# Tuning a minibinder against a PilZ domain-containing protein

The target is a PilZ domain-containing protein from Nitrospirota.

Target sequence: MEQLDSKRFRAHLPVAFARDGYSGEARGVVYNLSIEGCKVTSNTRVDLGTYLSLRLYLPGSPAPVEVRLAAVRWTMEWDFSVTFLHMQSEEIQRLNRYLAALETAHAVR

Starting binder: MEYNYRSQKRFARRIAKLLQEQLKDNKKFQKLLKKLEKVLKKLSKSKKEDQGKYSEEAWKIIYEMIAVANQ

Every structure and outcome here is a computational prediction, not a laboratory measurement.

## 1. F11Y

Problem: The starting binder is our template, the best design so far. What does F11Y do in its first helix?

Solution: It causes a large predicted loss. F11 nestles against the target's V29, T41, S42 and N43, whereas the mutant cannot be placed reliably. The site may have no room for tyrosine's hydroxyl.

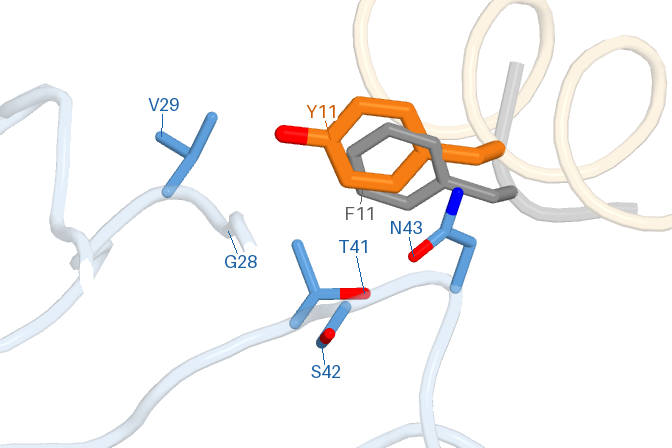
F11Y beside target V29, T41, S42 and N43, with the old side chain gray, the new orange and target residues blue. Each close-up shows one of several predicted models, with close polar atoms joined by dashes; the text counts only contacts that most of the models share.

## 2. S7T+R14Y+N70A

Problem: How does S7T+R14Y+N70A fare?

Solution: It underperforms badly in silico, and the binder shifts. T7 still touches target W78, but Y14 replaces a salt bridge to target D79 with a hydrogen bond. In helix 3, A70 gives up asparagine's contacts with the target's H12 backbone and P59. Either loss could contribute.

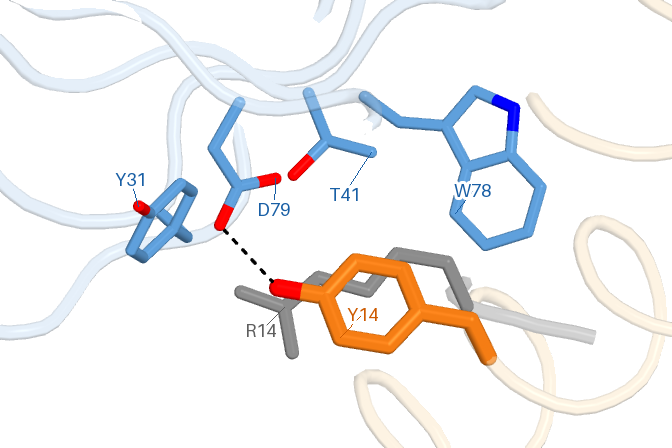
R14Y with target Y31, T41, W78 and D79.

## 3. Y63R

Problem: What follows from Y63R in helix 3?

Solution: The modelled interaction gets much weaker. Y63 rests on target P14, while the arginine mutant has no dependable placement. Aromatic rings pair well with proline, and a flexible, charged chain is probably a poor replacement.

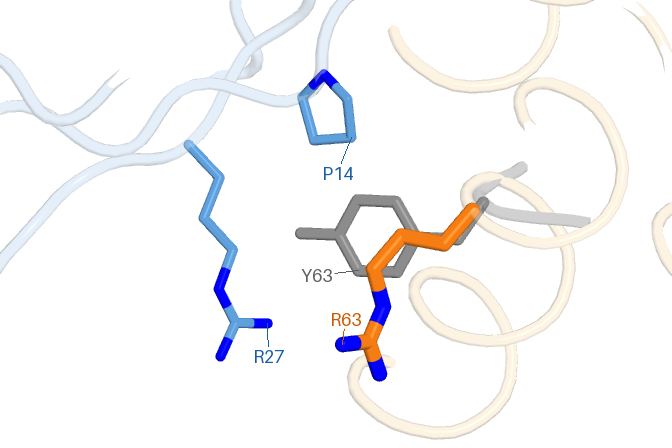
Y63R near target P14 and R27.

## 4. L19V

Problem: What happens when L19V shortens a helix 1 side chain?

Solution: A large predicted loss follows. Leucine lies against target H12, which valine hardly reaches. The binder shifts, separating its I15 from target V29 and its I66 from target P14. Leucine's length may help seat both helices.

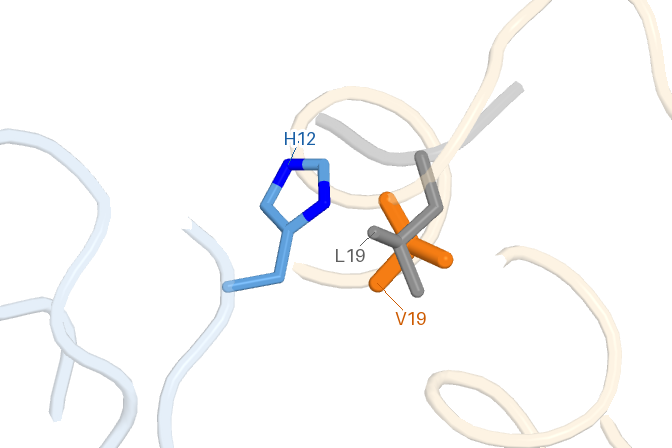
L19V beside target H12.

## 5. A69Y

Problem: How does helix 3 respond to A69Y?

Solution: The mutant underperforms in silico. Alanine only grazes target H12, while tyrosine makes fuller contact, so the contacts do not explain the loss.

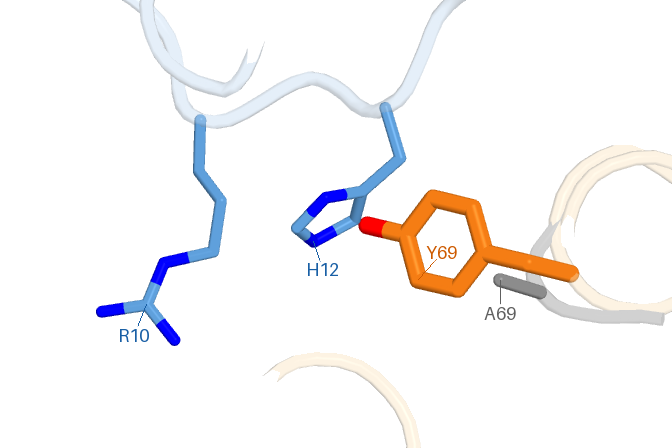
A69Y near target R10 and H12.

## 6. R14Q

Problem: What does R14Q change in helix 1?

Solution: It greatly weakens the modelled interaction. Arginine leans on target T41 and forms a salt bridge with target D79. Glutamine hydrogen-bonds to both but is neutral, suggesting that the charge matters.

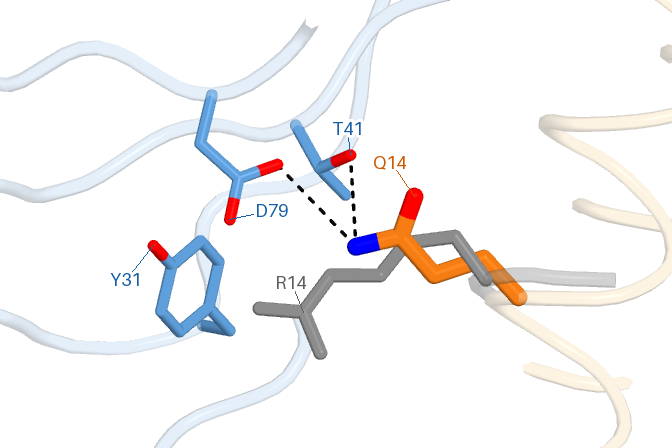
R14Q with target Y31, T41 and D79.

## 7. L19A+E56F+W59Y

Problem: What comes of L19A+E56F+W59Y?

Solution: The predicted loss is large, and the mutant's placement is uncertain. In the template, L19 touches target H12, E56 pairs with the positive target R27, and W59 covers target R27, G28 and N43. Shortening L19 already hurts alone, but the three effects cannot be separated.

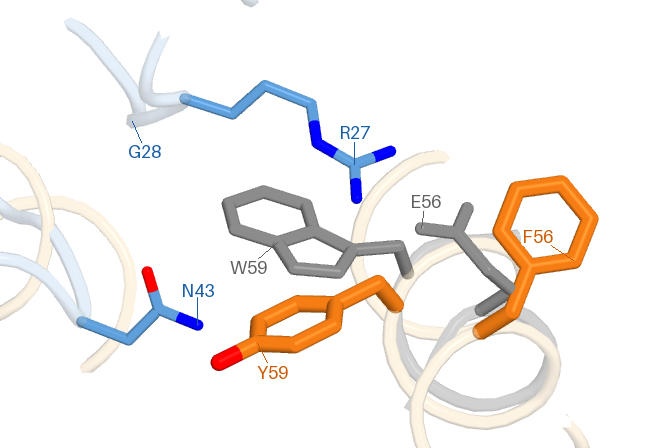
W59Y and E56F, laid onto the template's pose, near target R27, G28 and N43.

## 8. N70T

Problem: What about N70T, near the end of helix 3?

Solution: It falls far behind in silico. N70 hydrogen-bonds to the backbone of target H12 and touches target P59. With threonine, no trustworthy arrangement emerges, perhaps because its shorter side chain cannot reproduce that bond.

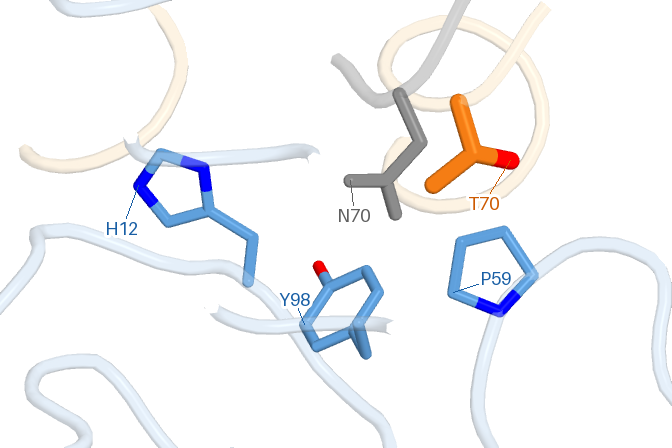
N70T near target H12, P59 and Y98.

## 9. W59F

Problem: What does W59F do in helix 3?

Solution: It brings a predicted gain and becomes the template. Phenylalanine keeps the contacts with target R27 and N43 but leaves G28. Binder F11 now touches that glycine, while binder Y63 hydrogen-bonds to its backbone and meets target V29. The smaller ring may let its neighbors settle closer.

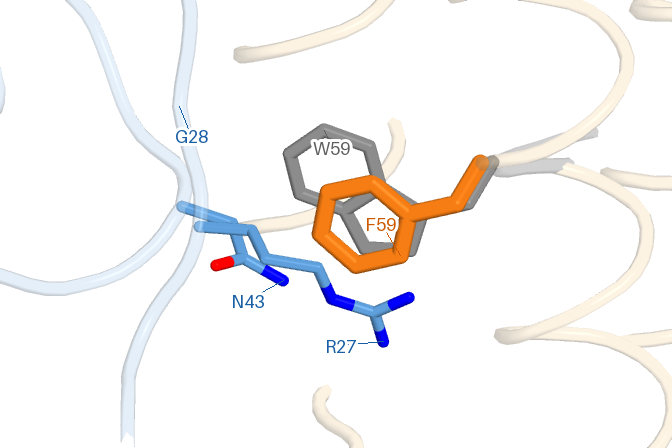
W59F with target R27, G28 and N43.

## 10. K27P

Problem: How does K27P in helix 2 play out?

Solution: The prediction is essentially unchanged, so the template keeps lysine. Proline often disturbs helices, but neither residue makes lasting contact with the target.

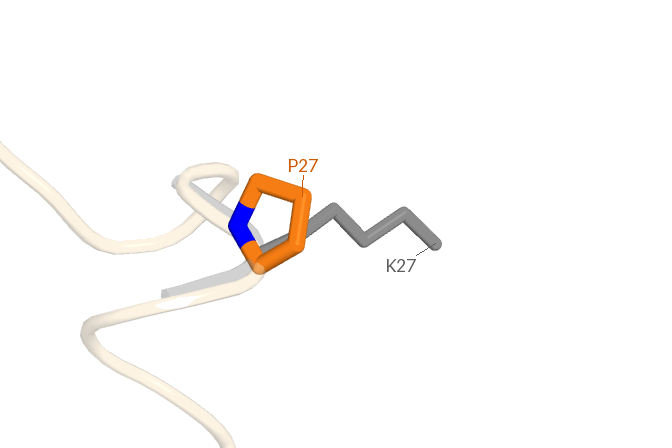
K27P, with no target residue close enough to draw.

## 11. S7A+A12G+A69I

Problem: What is the effect of S7A+A12G+A69I?

Solution: The modelled interaction gets far weaker. Position 7 keeps target W78 but loses target N43, I69 meets target H12, and binder Y63 leaves target V29. Position 12 has no persistent target contact, though glycine could destabilize helix 1. That substitution is never tested alone.

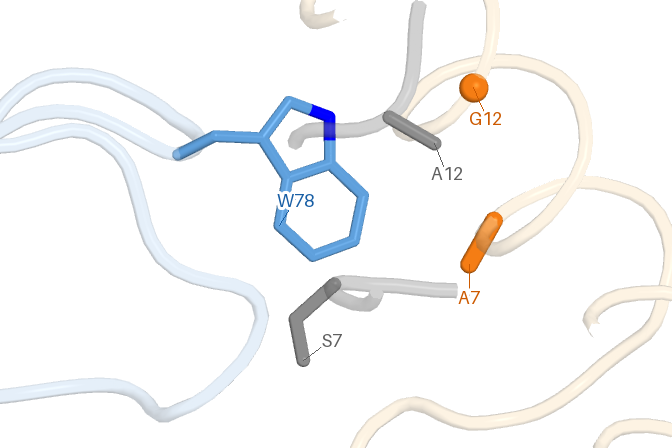
S7A and A12G near target W78, with the old binder laid onto the new pose.

## 12. Q8T

Problem: Where does Q8T in helix 1 lead?

Solution: It roughly ties in silico and is not kept. Threonine preserves glutamine's hydrogen bond to target N43. Binder S7 gains a bond to that residue's backbone, while binder Y63 loses touch with target V29.

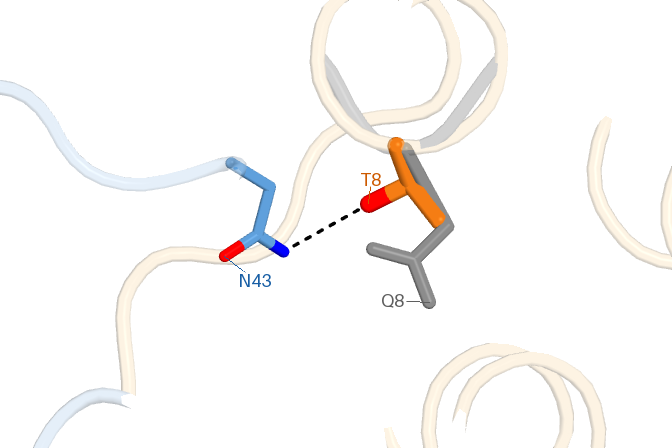
Q8T beside target N43.

## 13. R10H

Problem: How does R10H in helix 1 compare?

Solution: It outperforms the template in silico and replaces it. Histidine stays against target W78 but gives up arginine's salt bridge to target E77, and binder S7 gains a hydrogen bond to the target's N43 backbone. A compact ring may suit the tryptophan better.

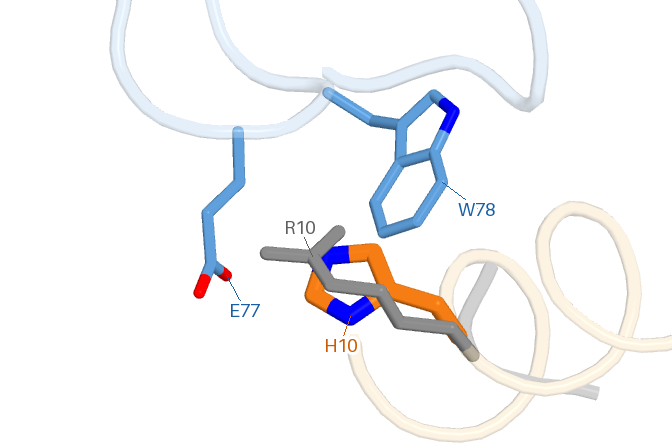
R10H with target E77 and W78.

## 14. S7A+Q8M+L18M

Problem: What does S7A+Q8M+L18M do along helix 1?

Solution: The modelled interaction gets stronger, and all three substitutions carry forward. M18 keeps leucine's contact with target Y31 and also reaches target T41. Positions 7 and 8 lose their hydrogen bonds to target N43: A7 still sits against it and target W78, while M8 only brushes it. No substitution can take sole credit.

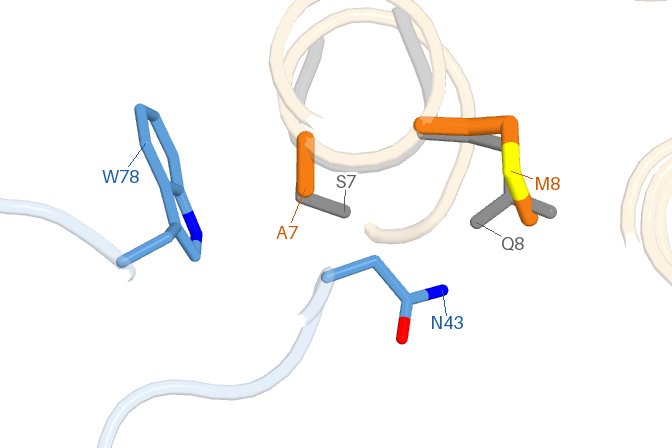
S7A and Q8M near target N43 and W78.

## 15. M1S+L40A+A69I

Problem: How does M1S+L40A+A69I turn out?

Solution: There is no clear predicted change, and the template stays. Positions 1 and 40 lie outside the interface. Binder I69 and M18 both gain contact with target H12, without evident benefit.

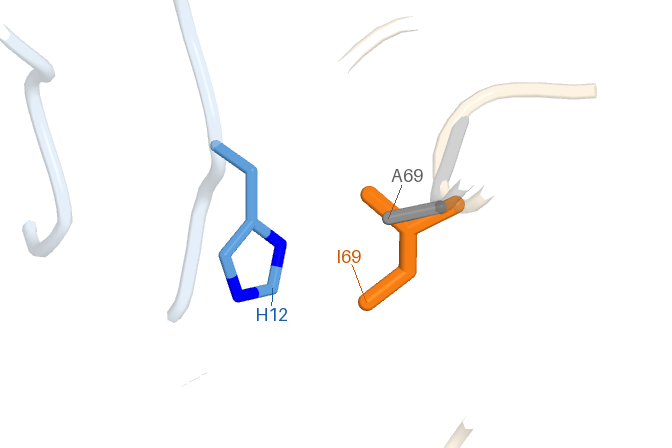
A69I beside target H12.

## 16. I66V

Problem: What happens when I66V removes a methyl group in helix 3?

Solution: The modelled interaction holds about level, and isoleucine stays. Valine touches the same target residues, H12, P14 and V29, so the extra carbon seems dispensable.

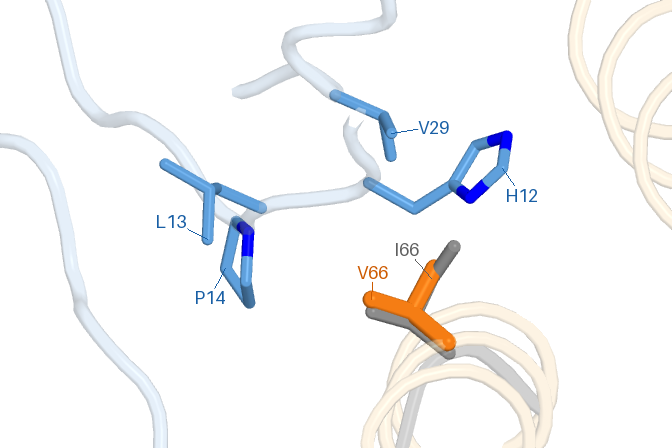
I66V with target H12, L13, P14 and V29.

## 17. H10R+E56D+N70D

Problem: What results from H10R+E56D+N70D?

Solution: The result is a predicted loss. Binder R10 keeps target W78 but lacks the hydrogen bond that H10 makes to target E77 in this template. D56 preserves the salt bridge to target R27. D70 still touches target P59 but loses the bond to the target's H12 backbone, possibly because aspartate has no amide donor. The blame may be shared.

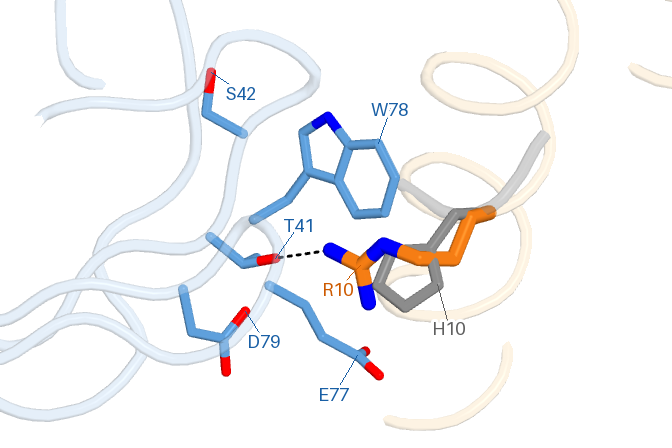
H10R near target E77, W78 and D79.

## 18. M8T

Problem: What does M8T do in helix 1?

Solution: It underperforms sharply in silico. Threonine hydrogen-bonds to target N43, which methionine scarcely meets, and binder I15 gains contact with target T41. These contacts do not explain the drop. Threonine is tolerated in mutant 12, so its effect may depend on its neighbors and on what it replaces.

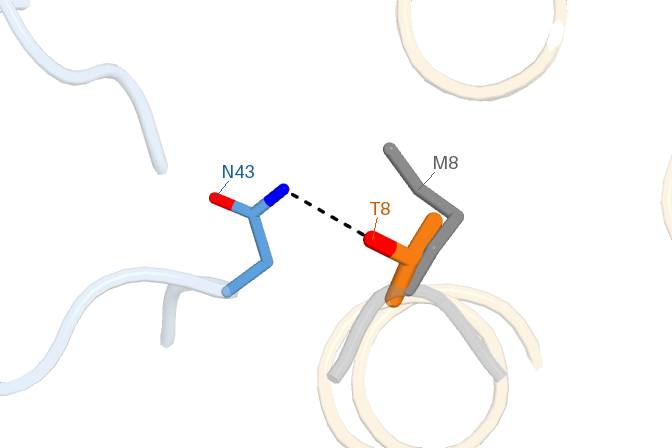
M8T beside target N43.

## What the predictions favor

The best design is mutant 14, carrying S7A+Q8M+R10H+L18M+W59F. It far outperforms the starting binder in silico, with a confidently modelled interface.

Final binder: MEYNYRAMKHFARRIAKMLQEQLKDNKKFQKLLKKLEKVLKKLSKSKKEDQGKYSEEAFKIIYEMIAVANQ

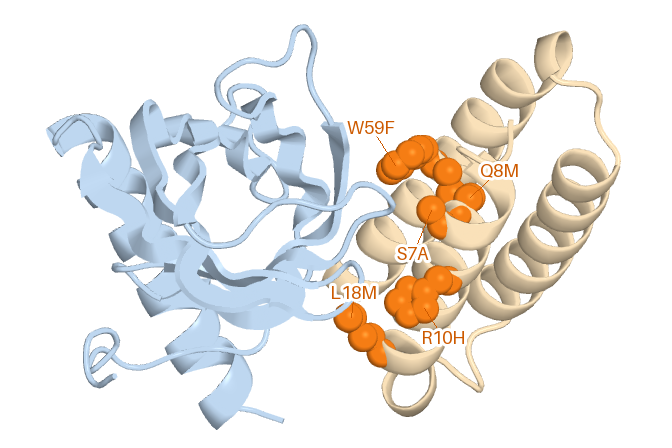
The final complex, with the target pale blue, the binder pale orange and side chains that differ from the start as orange spheres.

On binder helix 1, the predictions favor phenylalanine at 11 against the target's V29 and T41 to N43, arginine at 14 opposite target D79, and histidine at 10 beside target W78. Hydrophobic I15, M18 and L19 extend this face over target V29, Y31 and H12. A7 and M8 are favored as a package with M18.

On helix 3, they favor phenylalanine over tryptophan at 59, tyrosine at 63 against target P14, isoleucine or valine at 66, and asparagine at 70 for the target's H12 backbone. An acidic residue at 56 pairs with target R27, though its contribution is never isolated.

The predictions argue against adding a hydroxyl at binder position 11, neutralizing 14, shortening 19, putting arginine at 63 or replacing the amide at 70. They also discourage chasing contacts for their own sake: both A69Y and M8T add one, yet weaken the modelled interaction.